Engineer: The target is a bacterial uracil-DNA glycosylase-like domain-containing protein.

Target sequence: MEAVPDDVAGAAFARCLHDIRACRECKGALAHEPRPVVVADRRARVLIIGQAPGRIVHETGIPWNDRSGDRLRQWLQISYDDFYADRRIAVVPMGFCFPGTGANGDLPPRPECAPRWHRPLLTAMPEVRLALLVGTYAQRNYLDVPRDWTLTDVVRNGPAHDADGRVLFPLPHPSPRNLAWFKHNPWFDAHIVPALRAALAEAFA

Starting minibinder: MSELNGGNISLERFQKIFDFYLDAMKKLYKKGQMTKEQIQSFYDAIIDNYPDYKEEGKKEFEEFLKKLDQ

In silico complex, binder last:
């Protein structure tokens, strides 16, 4: 079997991305109109898998354009402008649509969303070398996490490799709502963030 | 088949993912943030994605519902 030509693979990627952006499958389950938010390029090297758009991201359509994004970019040492200009970075959340807000922050991502879209989209981005698993939903989906492990256990255990050699790097969610966790876990800034920056440099090399 | 690409999963892997969602929904239910109707909607979506585990999931979910108000 011959390899798929670039123009055919590019068309499959573009069609998948268009279909994600047009998705309205959760309309009956959400209190508002679904608005899928995704940023991807066929040549992506680094994948950011967060939970779902928050309210500001839903309203603007700009992923990570909020206080959580400010902290994430500080960890990565990437400027605001470079983050959005670098086609090697893809943002592919567990839920592409804002799920609504509860008393303790946003509701969970719709569980049908990632299984429907992640496989075809990620298959169409074969150059991904590093996936950042931001928060427990991404981590539980992509890592084989023991039932009794906490977020702290997952982050402390560090990155894993998938069968294709890609790095799966778990991170706590950078939300301002998690400030207590960062105060209680100073080893994150001291040890994990430098390791994250090294993994990012490797993925871009 | 790479885990990042979300291929077919083992029963053990399904059970870990399913237990995680059930625990998350229980916590939200106890806080008044999810209704039983929303929990049912989440369960239906999970099983549609993992049809090979429908019988195992249904049995566990029925037990989950019976204990939810305890």
């Amino acid at each position: 079997m011959e390899a798929v030509p670039d123009d055919v693979a590019g068309a499959a990627f573009a069609r998948c991305l268009h279909d994600i952006r047009a998705c309205r499958e959760c309309k009956g389950a959400l209190a508002h109109e679904p608005r899928p938010v995704v940023v991807a390029d066929r040549r992506a090297r680094v994948l950011i898998i967060g939970q779902a758009p928050g309210r500001i991201v839903h309203e603007t359509g700009i992923p990570w354009n909020d206080r959580s994004g400010d902290r994430l970019r500080q960890w990565l040492q990437i400027s605001y402008d470079d983050f959005y200009a670098d086609r090697r970075i893809a943002v592919v959340p567990m839920g592409f649509c804002f799920p609504g807000t509860g008393a303790n922050g946003d509701l969970p991502p719709r569980p049908e969303c990632a299984p429907r879209w992640h496989r075809p989209l990620l298959t169409a981005m074969p150059e991904v070398r590093l996936a950042l698993l931001v928060g427990t939903y991404a981590q539980r989906n992509y890592l084989d996490v023991p039932r009794d492990w906490t977020l702290t256990d997952v982050v402390r255990n560090g990155p894993a490799h998938d069968a294709d050699g890609r790095v799966l790097f778990p991170l706590p969610h950078p939300s301002p709502r998690n400030l207590a966790w960062f105060k209680h876990n100073p080893w994150f800034d001291a040890h994990i963030v430098p390791a994250l920056r090294a993994a990012l440099a490797e993925a871009f090399a | 088949m790479s885990e990042l690409n979300g291929g077919n999963i083992s029963l053990e892997r399904f059970q870990k993912i399913f237990d995680f969602y059930l625990d998350a929904m229980k916590k939200l239910y106890k806080k008044g943030q999810m209704t039983k109707e929303q929990i049912q909607s989440f369960y239906d979506a999970i099983i549609d994605n993992y049809p090979d585990y429908k019988e195992e999931g249904k049995k566990e979910f029925e037990e989950f519902l019976k204990k939810l108000d305890q």

Analyst: Every structure and binding outcome here is computed, and none is measured.

Engineer: What does arginine do in place of the binder's Asn5, a loop residue grazing target Arg119, Leu122 and Thr123?

Analyst: Predicted affinity rises, and this variant becomes the parent. In a shifted pose, Arg5 lies against target Leu122 and Thr123, with hydrogen bonds to Leu122's backbone and from its own backbone to Arg119. Longer reach probably helps.

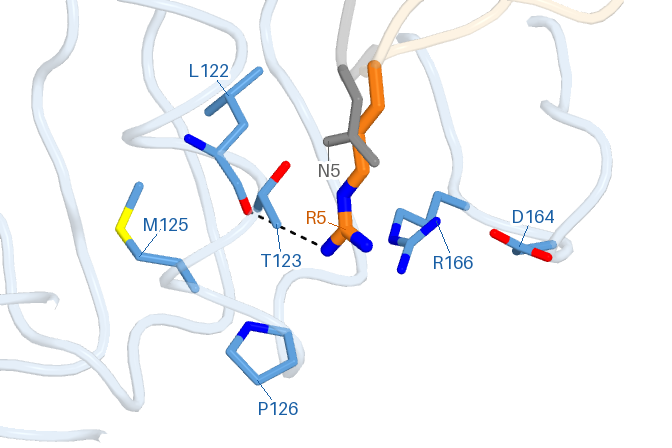
Arginine (new, orange) in place of Asn5 (old, gray), with target Leu122, Thr123 and Arg166 in blue. Dashes in these pictures mark polar contacts in a single prediction; a bond that most other predictions lack is treated as absent in the text.

Engineer: And tyrosine in place of Glu3? That loop residue hydrogen-bonds to target Ala163's backbone, near the like-charged Asp162.

Analyst: The modelled interaction gets weaker. Tyrosine meets target Tyr142 and Leu168, but binder Ser2 loses its contacts with target Leu143 and Asp144, which may outweigh removing the repulsion.

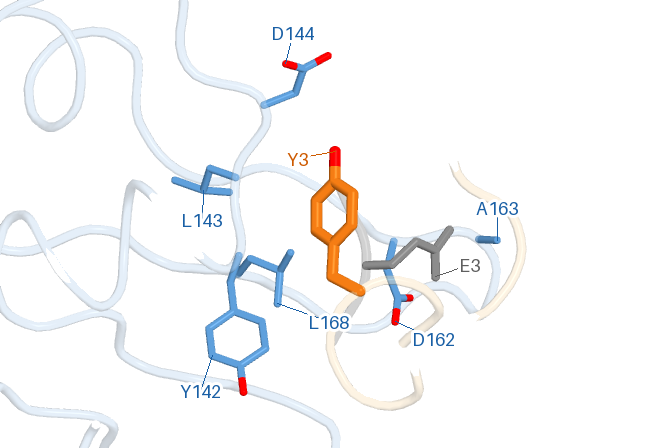
Tyrosine in place of Glu3, with target Tyr142, Asp162 and Leu168.

Engineer: What about leucine in place of Asn8, a loop residue without lasting target contact?

Analyst: Predicted affinity falls sharply, and no reliable pose emerges. Contacts don't explain this; perhaps asparagine supports the loop's shape.

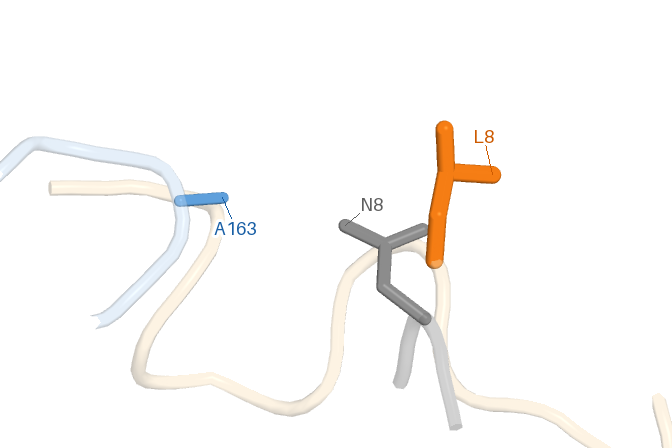
Leucine in place of Asn8, with target Ala163.

Engineer: In the first helix, Lys16 forms a salt bridge with target Asp144. Suppose asparagine takes its place?

Analyst: Predicted affinity decreases. Asparagine only brushes target Arg147, and losing the charge pair is the likely cost.

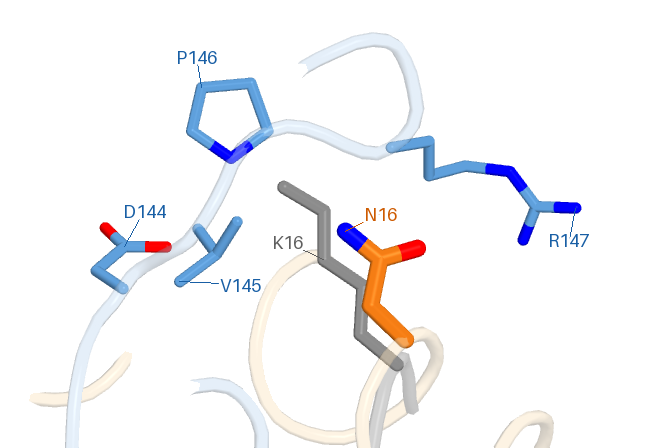
Asparagine in place of Lys16, with target Asp144 and Arg147.

Engineer: Further along that helix, how does leucine fare in place of Ala24, which rests against target Pro111?

Analyst: It is far inferior by the score, and the binder cannot be placed with confidence. There may be room only for a small side chain.

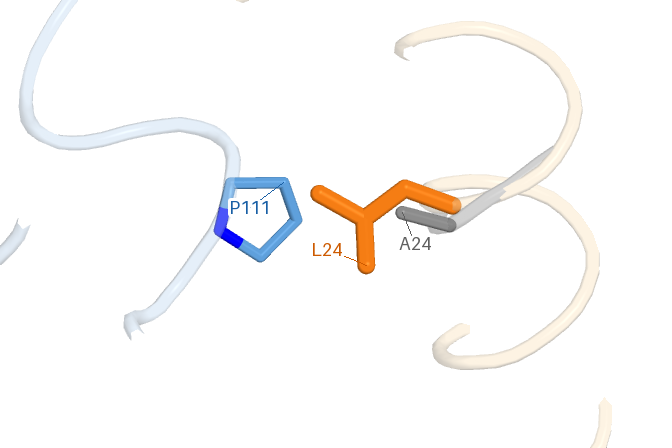
Leucine in place of Ala24, overlaid on the parent's pose, with target Pro111.

Engineer: Take valine in place of Ile17, alanine in place of Asp48 and histidine in place of Tyr50. Ile17 skims target Asn141, while Asp48's backbone hydrogen-bonds to target Arg119, which Tyr50 grazes.

Analyst: The modelled interface deteriorates severely, leaving no dependable pose. The three replacements' effects cannot be separated.

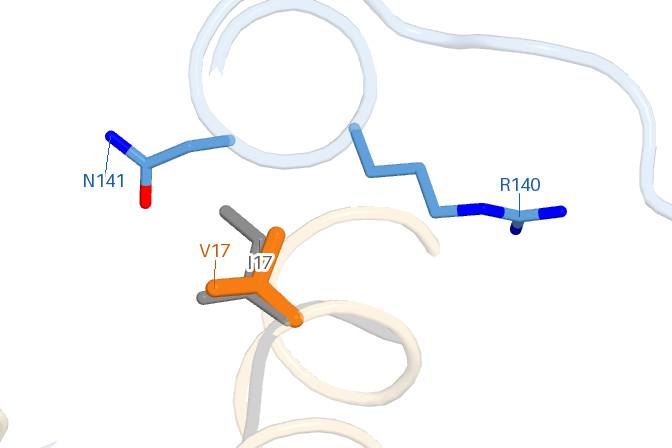
Valine in place of Ile17, overlaid on the parent's pose, with target Arg140 and Asn141.

Engineer: And methionine alone in place of Ile17, with its light touch on target Asn141?

Analyst: Predicted affinity falls steeply, and the pose is again uncertain. So faint a contact hardly explains that; isoleucine may instead support the binder's own fold.

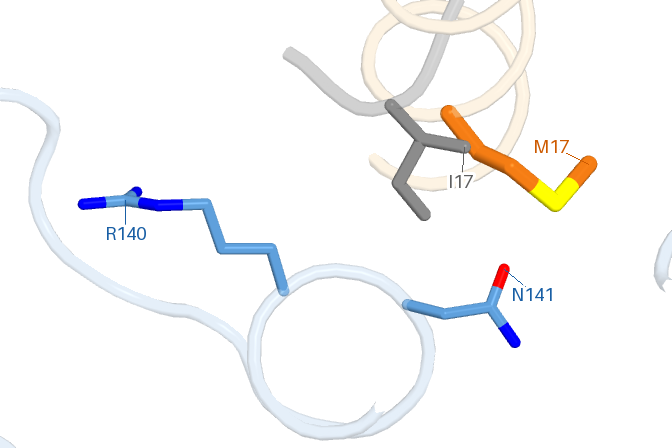
Methionine in place of Ile17, with target Arg140 and Asn141.

Engineer: What about methionine in place of Leu4, with phenylalanine in place of Tyr21? The loop's Leu4 nestles among target Ala131, Tyr142, Arg166 and Leu168. Helical Tyr21 touches target Pro111 and Pro115 and hydrogen-bonds to Asn141.

Analyst: The modelled interaction gets weaker. The pose shifts and Met4 finds no stable partner, while Phe21 meets target Pro111 and Tyr137. Either leucine's lost packing or the missing hydroxyl could be responsible.

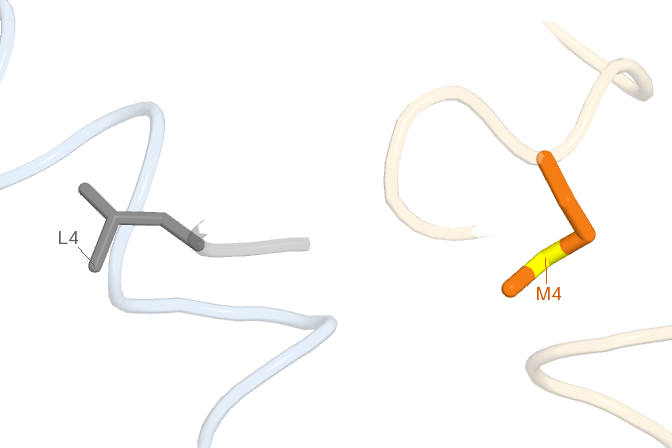
Methionine in place of Leu4, with the parent overlaid on the new pose.

Engineer: Consider alanine in place of Leu28 and glutamine in place of Asn49. Leu28 touches target Pro111 from the first helix; Asn49 meets target Arg119 from the second.

Analyst: The modelled interface improves, and both replacements carry forward. Ala28 makes no lasting contact, while Gln49 lies against target Glu112 and Pro115. The pose shifts, bringing binder Phe20 against target Thr136 and letting binder Ser41 hydrogen-bond to target Arg110. This reseating may explain the gain.

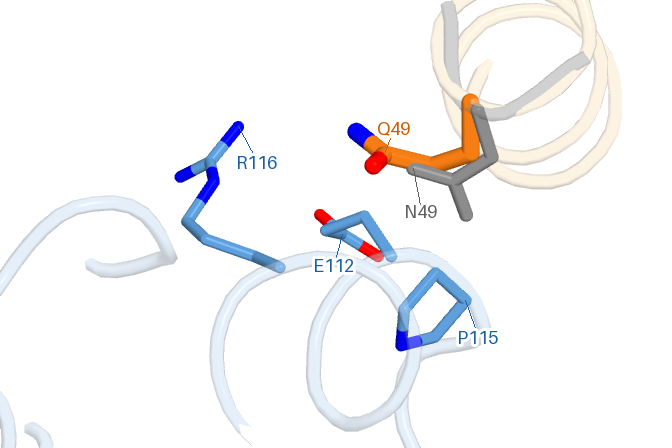
Glutamine in place of Asn49, the parent overlaid on the new pose, with target Glu112 and Pro115.

Engineer: Now methionine in place of Leu4, still in its pocket, plus tyrosine in place of Phe20, which covers target Thr136, Tyr137 and Arg140 from the first helix?

Analyst: Predicted affinity decreases greatly. Tyr20 keeps those contacts and hydrogen-bonds to target Thr136, but Met4 retains only target Tyr142. Poorer pocket filling or the cost of burying a hydroxyl could contribute.

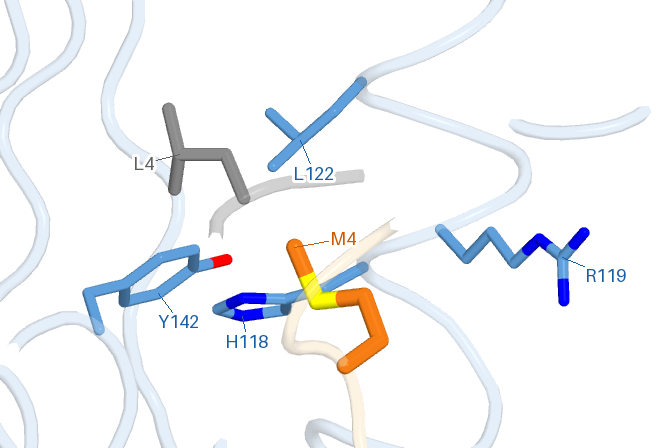
Methionine in place of Leu4, the parent overlaid on the new pose, with target Leu122 and Tyr142.

Engineer: Suppose tyrosine in place of Phe20 comes with tyrosine in place of Ser2 and threonine in place of Arg5? Ser2 touches target Leu143, and Arg5 now pairs with target Asp164.

Analyst: The modelled interaction gets much weaker. Tyr2 spreads over target Leu143, Asp144, Ala160 and Leu168, while Thr5 touches target Leu122 and Thr123 without the salt bridge. Tyr20 again bonds to target Thr136. Its presence in both steep losses makes it suspect, though no variant isolates it.

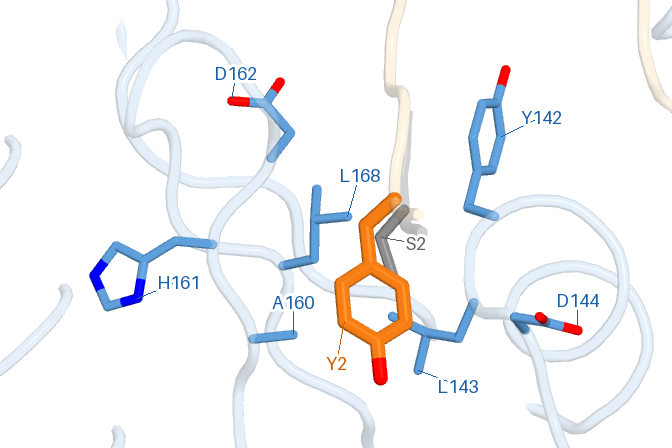
Tyrosine in place of Ser2, with target Leu143, Asp144, Ala160 and Leu168.

Engineer: What does tyrosine do in place of Phe42, which lies along target Pro108 through Pro111 from the second helix?

Analyst: Predicted affinity increases, giving a new parent. The ring keeps most of its packing and adds a hydrogen bond to target Pro108's backbone. A proline-rich loop offers nonpolar surface and free carbonyls, which plausibly suits tyrosine.

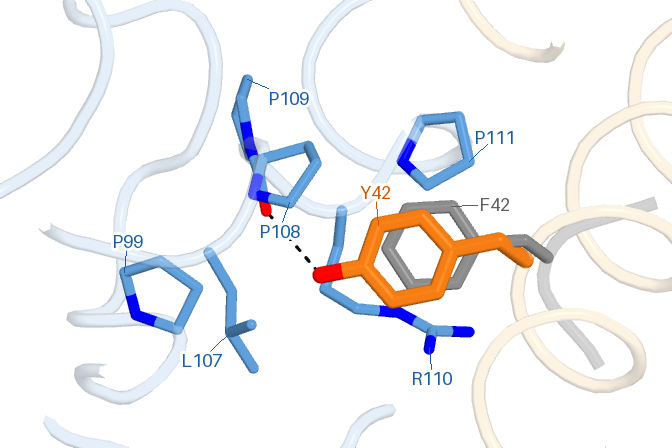
Tyrosine in place of Phe42, with target Pro108, Arg110 and Pro111.

Engineer: How about tryptophan in place of Tyr21, glycine in place of Lys31 and serine in place of Gln49? Tyr21 touches target Pro111 and Tyr137 and bonds to Pro109's backbone. Lys31 meets target Asn104, and Gln49 target Glu112 and Pro115.

Analyst: This variant is superior by the score and becomes the parent. Trp21 spans target Pro109, Pro111 and Tyr137, Gly31's backbone hydrogen-bonds to target Asn104, and Ser49 keeps target Pro115. The broader ring may suit the prolines, but credit belongs to the set.

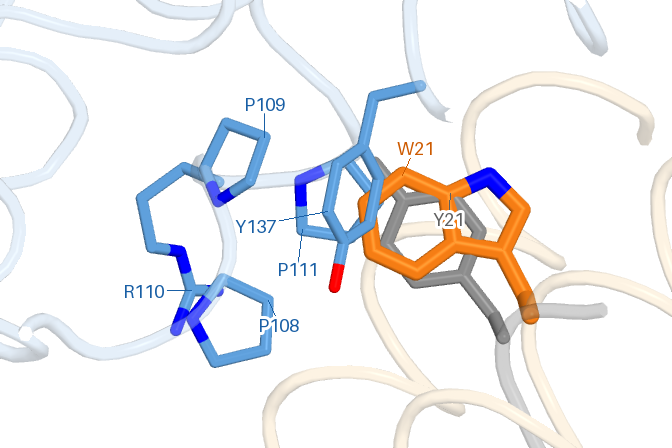
Tryptophan in place of Tyr21, with target Pro109, Pro111 and Tyr137.

Engineer: And methionine in place of Ala45, on the second helix against target Pro111 and Glu112?

Analyst: The modelled interface deteriorates badly. Methionine keeps only Glu112, and binder Gly31 loses its bond to target Asn104. The long side chain probably cannot fit this close approach.

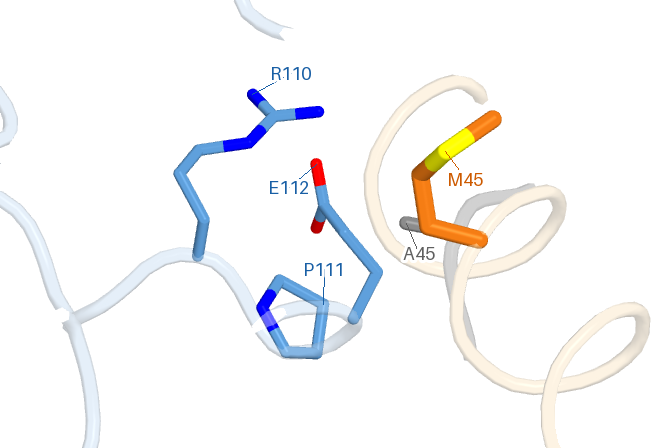
Methionine in place of Ala45, with target Pro111 and Glu112.

Engineer: What of glutamine in place of Arg5, with phenylalanine in place of Tyr42? Arg5 now touches target Thr123 near the like-charged Arg166, and Tyr42 bonds to target Pro108.

Analyst: Predicted affinity falls. Gln5 meets target Leu122 and Arg166, while Phe42 keeps the packing without the hydrogen bond. The earlier single replacement at 42 suggests the missing hydroxyl matters.

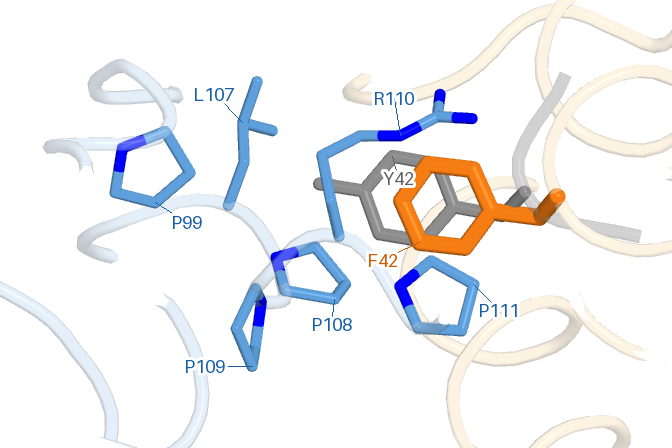
Phenylalanine in place of Tyr42, with target Pro108 through Pro111.

Engineer: Consider aspartate in place of Glu3, asparagine in place of Gln33 and valine in place of Ala45. Glu3 shares a backbone hydrogen bond with target Tyr142, Gln33 touches target Asn104 from between the helices, and Ala45 meets target Pro111 and Glu112.

Analyst: Predicted affinity is essentially unchanged, so the parent stays. Asn33 hydrogen-bonds along the target backbone from Gly102 to Asp106, Val45 keeps alanine's contacts, and Asp3 sits near the like-charged target Asp162. Gains and losses may cancel.

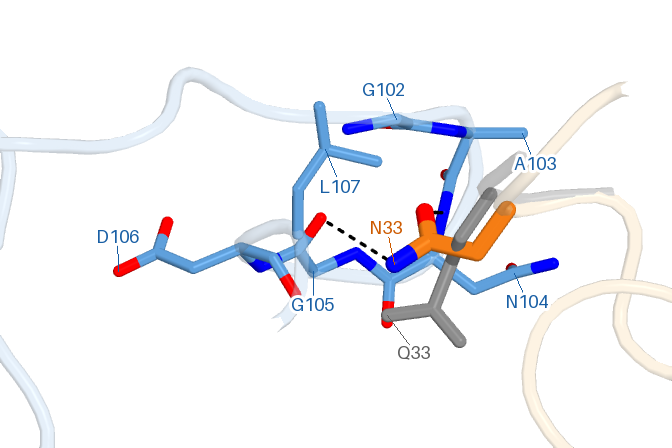
Asparagine in place of Gln33, with target Gly102 through Asp106.

Engineer: Which design is best overall?

Analyst: The parent carrying Arg5, Trp21, Ala28, Gly31, Tyr42 and Ser49. Its interface is confidently modelled, and its predicted affinity is far above the starting design's.

Final sequence: MSELRGGNISLERFQKIFDFWLDAMKKAYKGGQMTKEQIQSYYDAIIDSYPDYKEEGKKEFEEFLKKLDQ

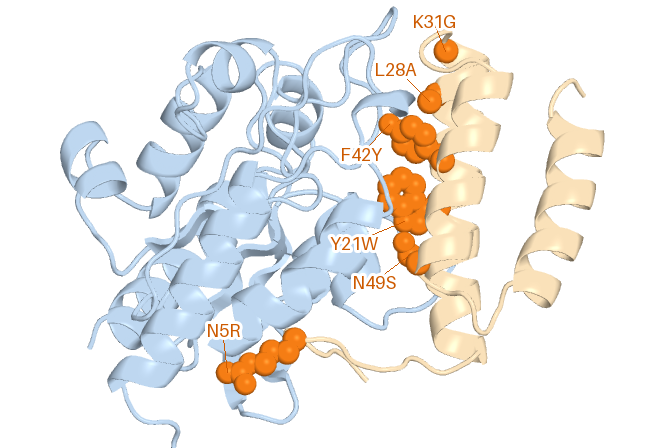
The final complex, target pale blue and binder pale orange, with changed side chains as orange spheres.

Engineer: What does this target want from a binder?

Analyst: The predictions favor aromatic rings against the target's proline-rich loop and the helix bearing Tyr137: binder Phe20, Trp21 and Tyr42, the last offering a hydroxyl to the backbone. They also favor leucine at binder position 4, filling the pocket by target Tyr142, and arginine at 5. Binder Lys16 and Asp19 supply complementary charges for target Asp144 and Arg147.

Within the binder, they disfavor leucine at 24 and methionine at 45, though valine at 45 appears tolerated. Tyrosine at 3 fares poorly, as do combinations containing methionine at 4 or tyrosine at 20. They also favor keeping Asn8 and Ile17, despite how little either touches the target.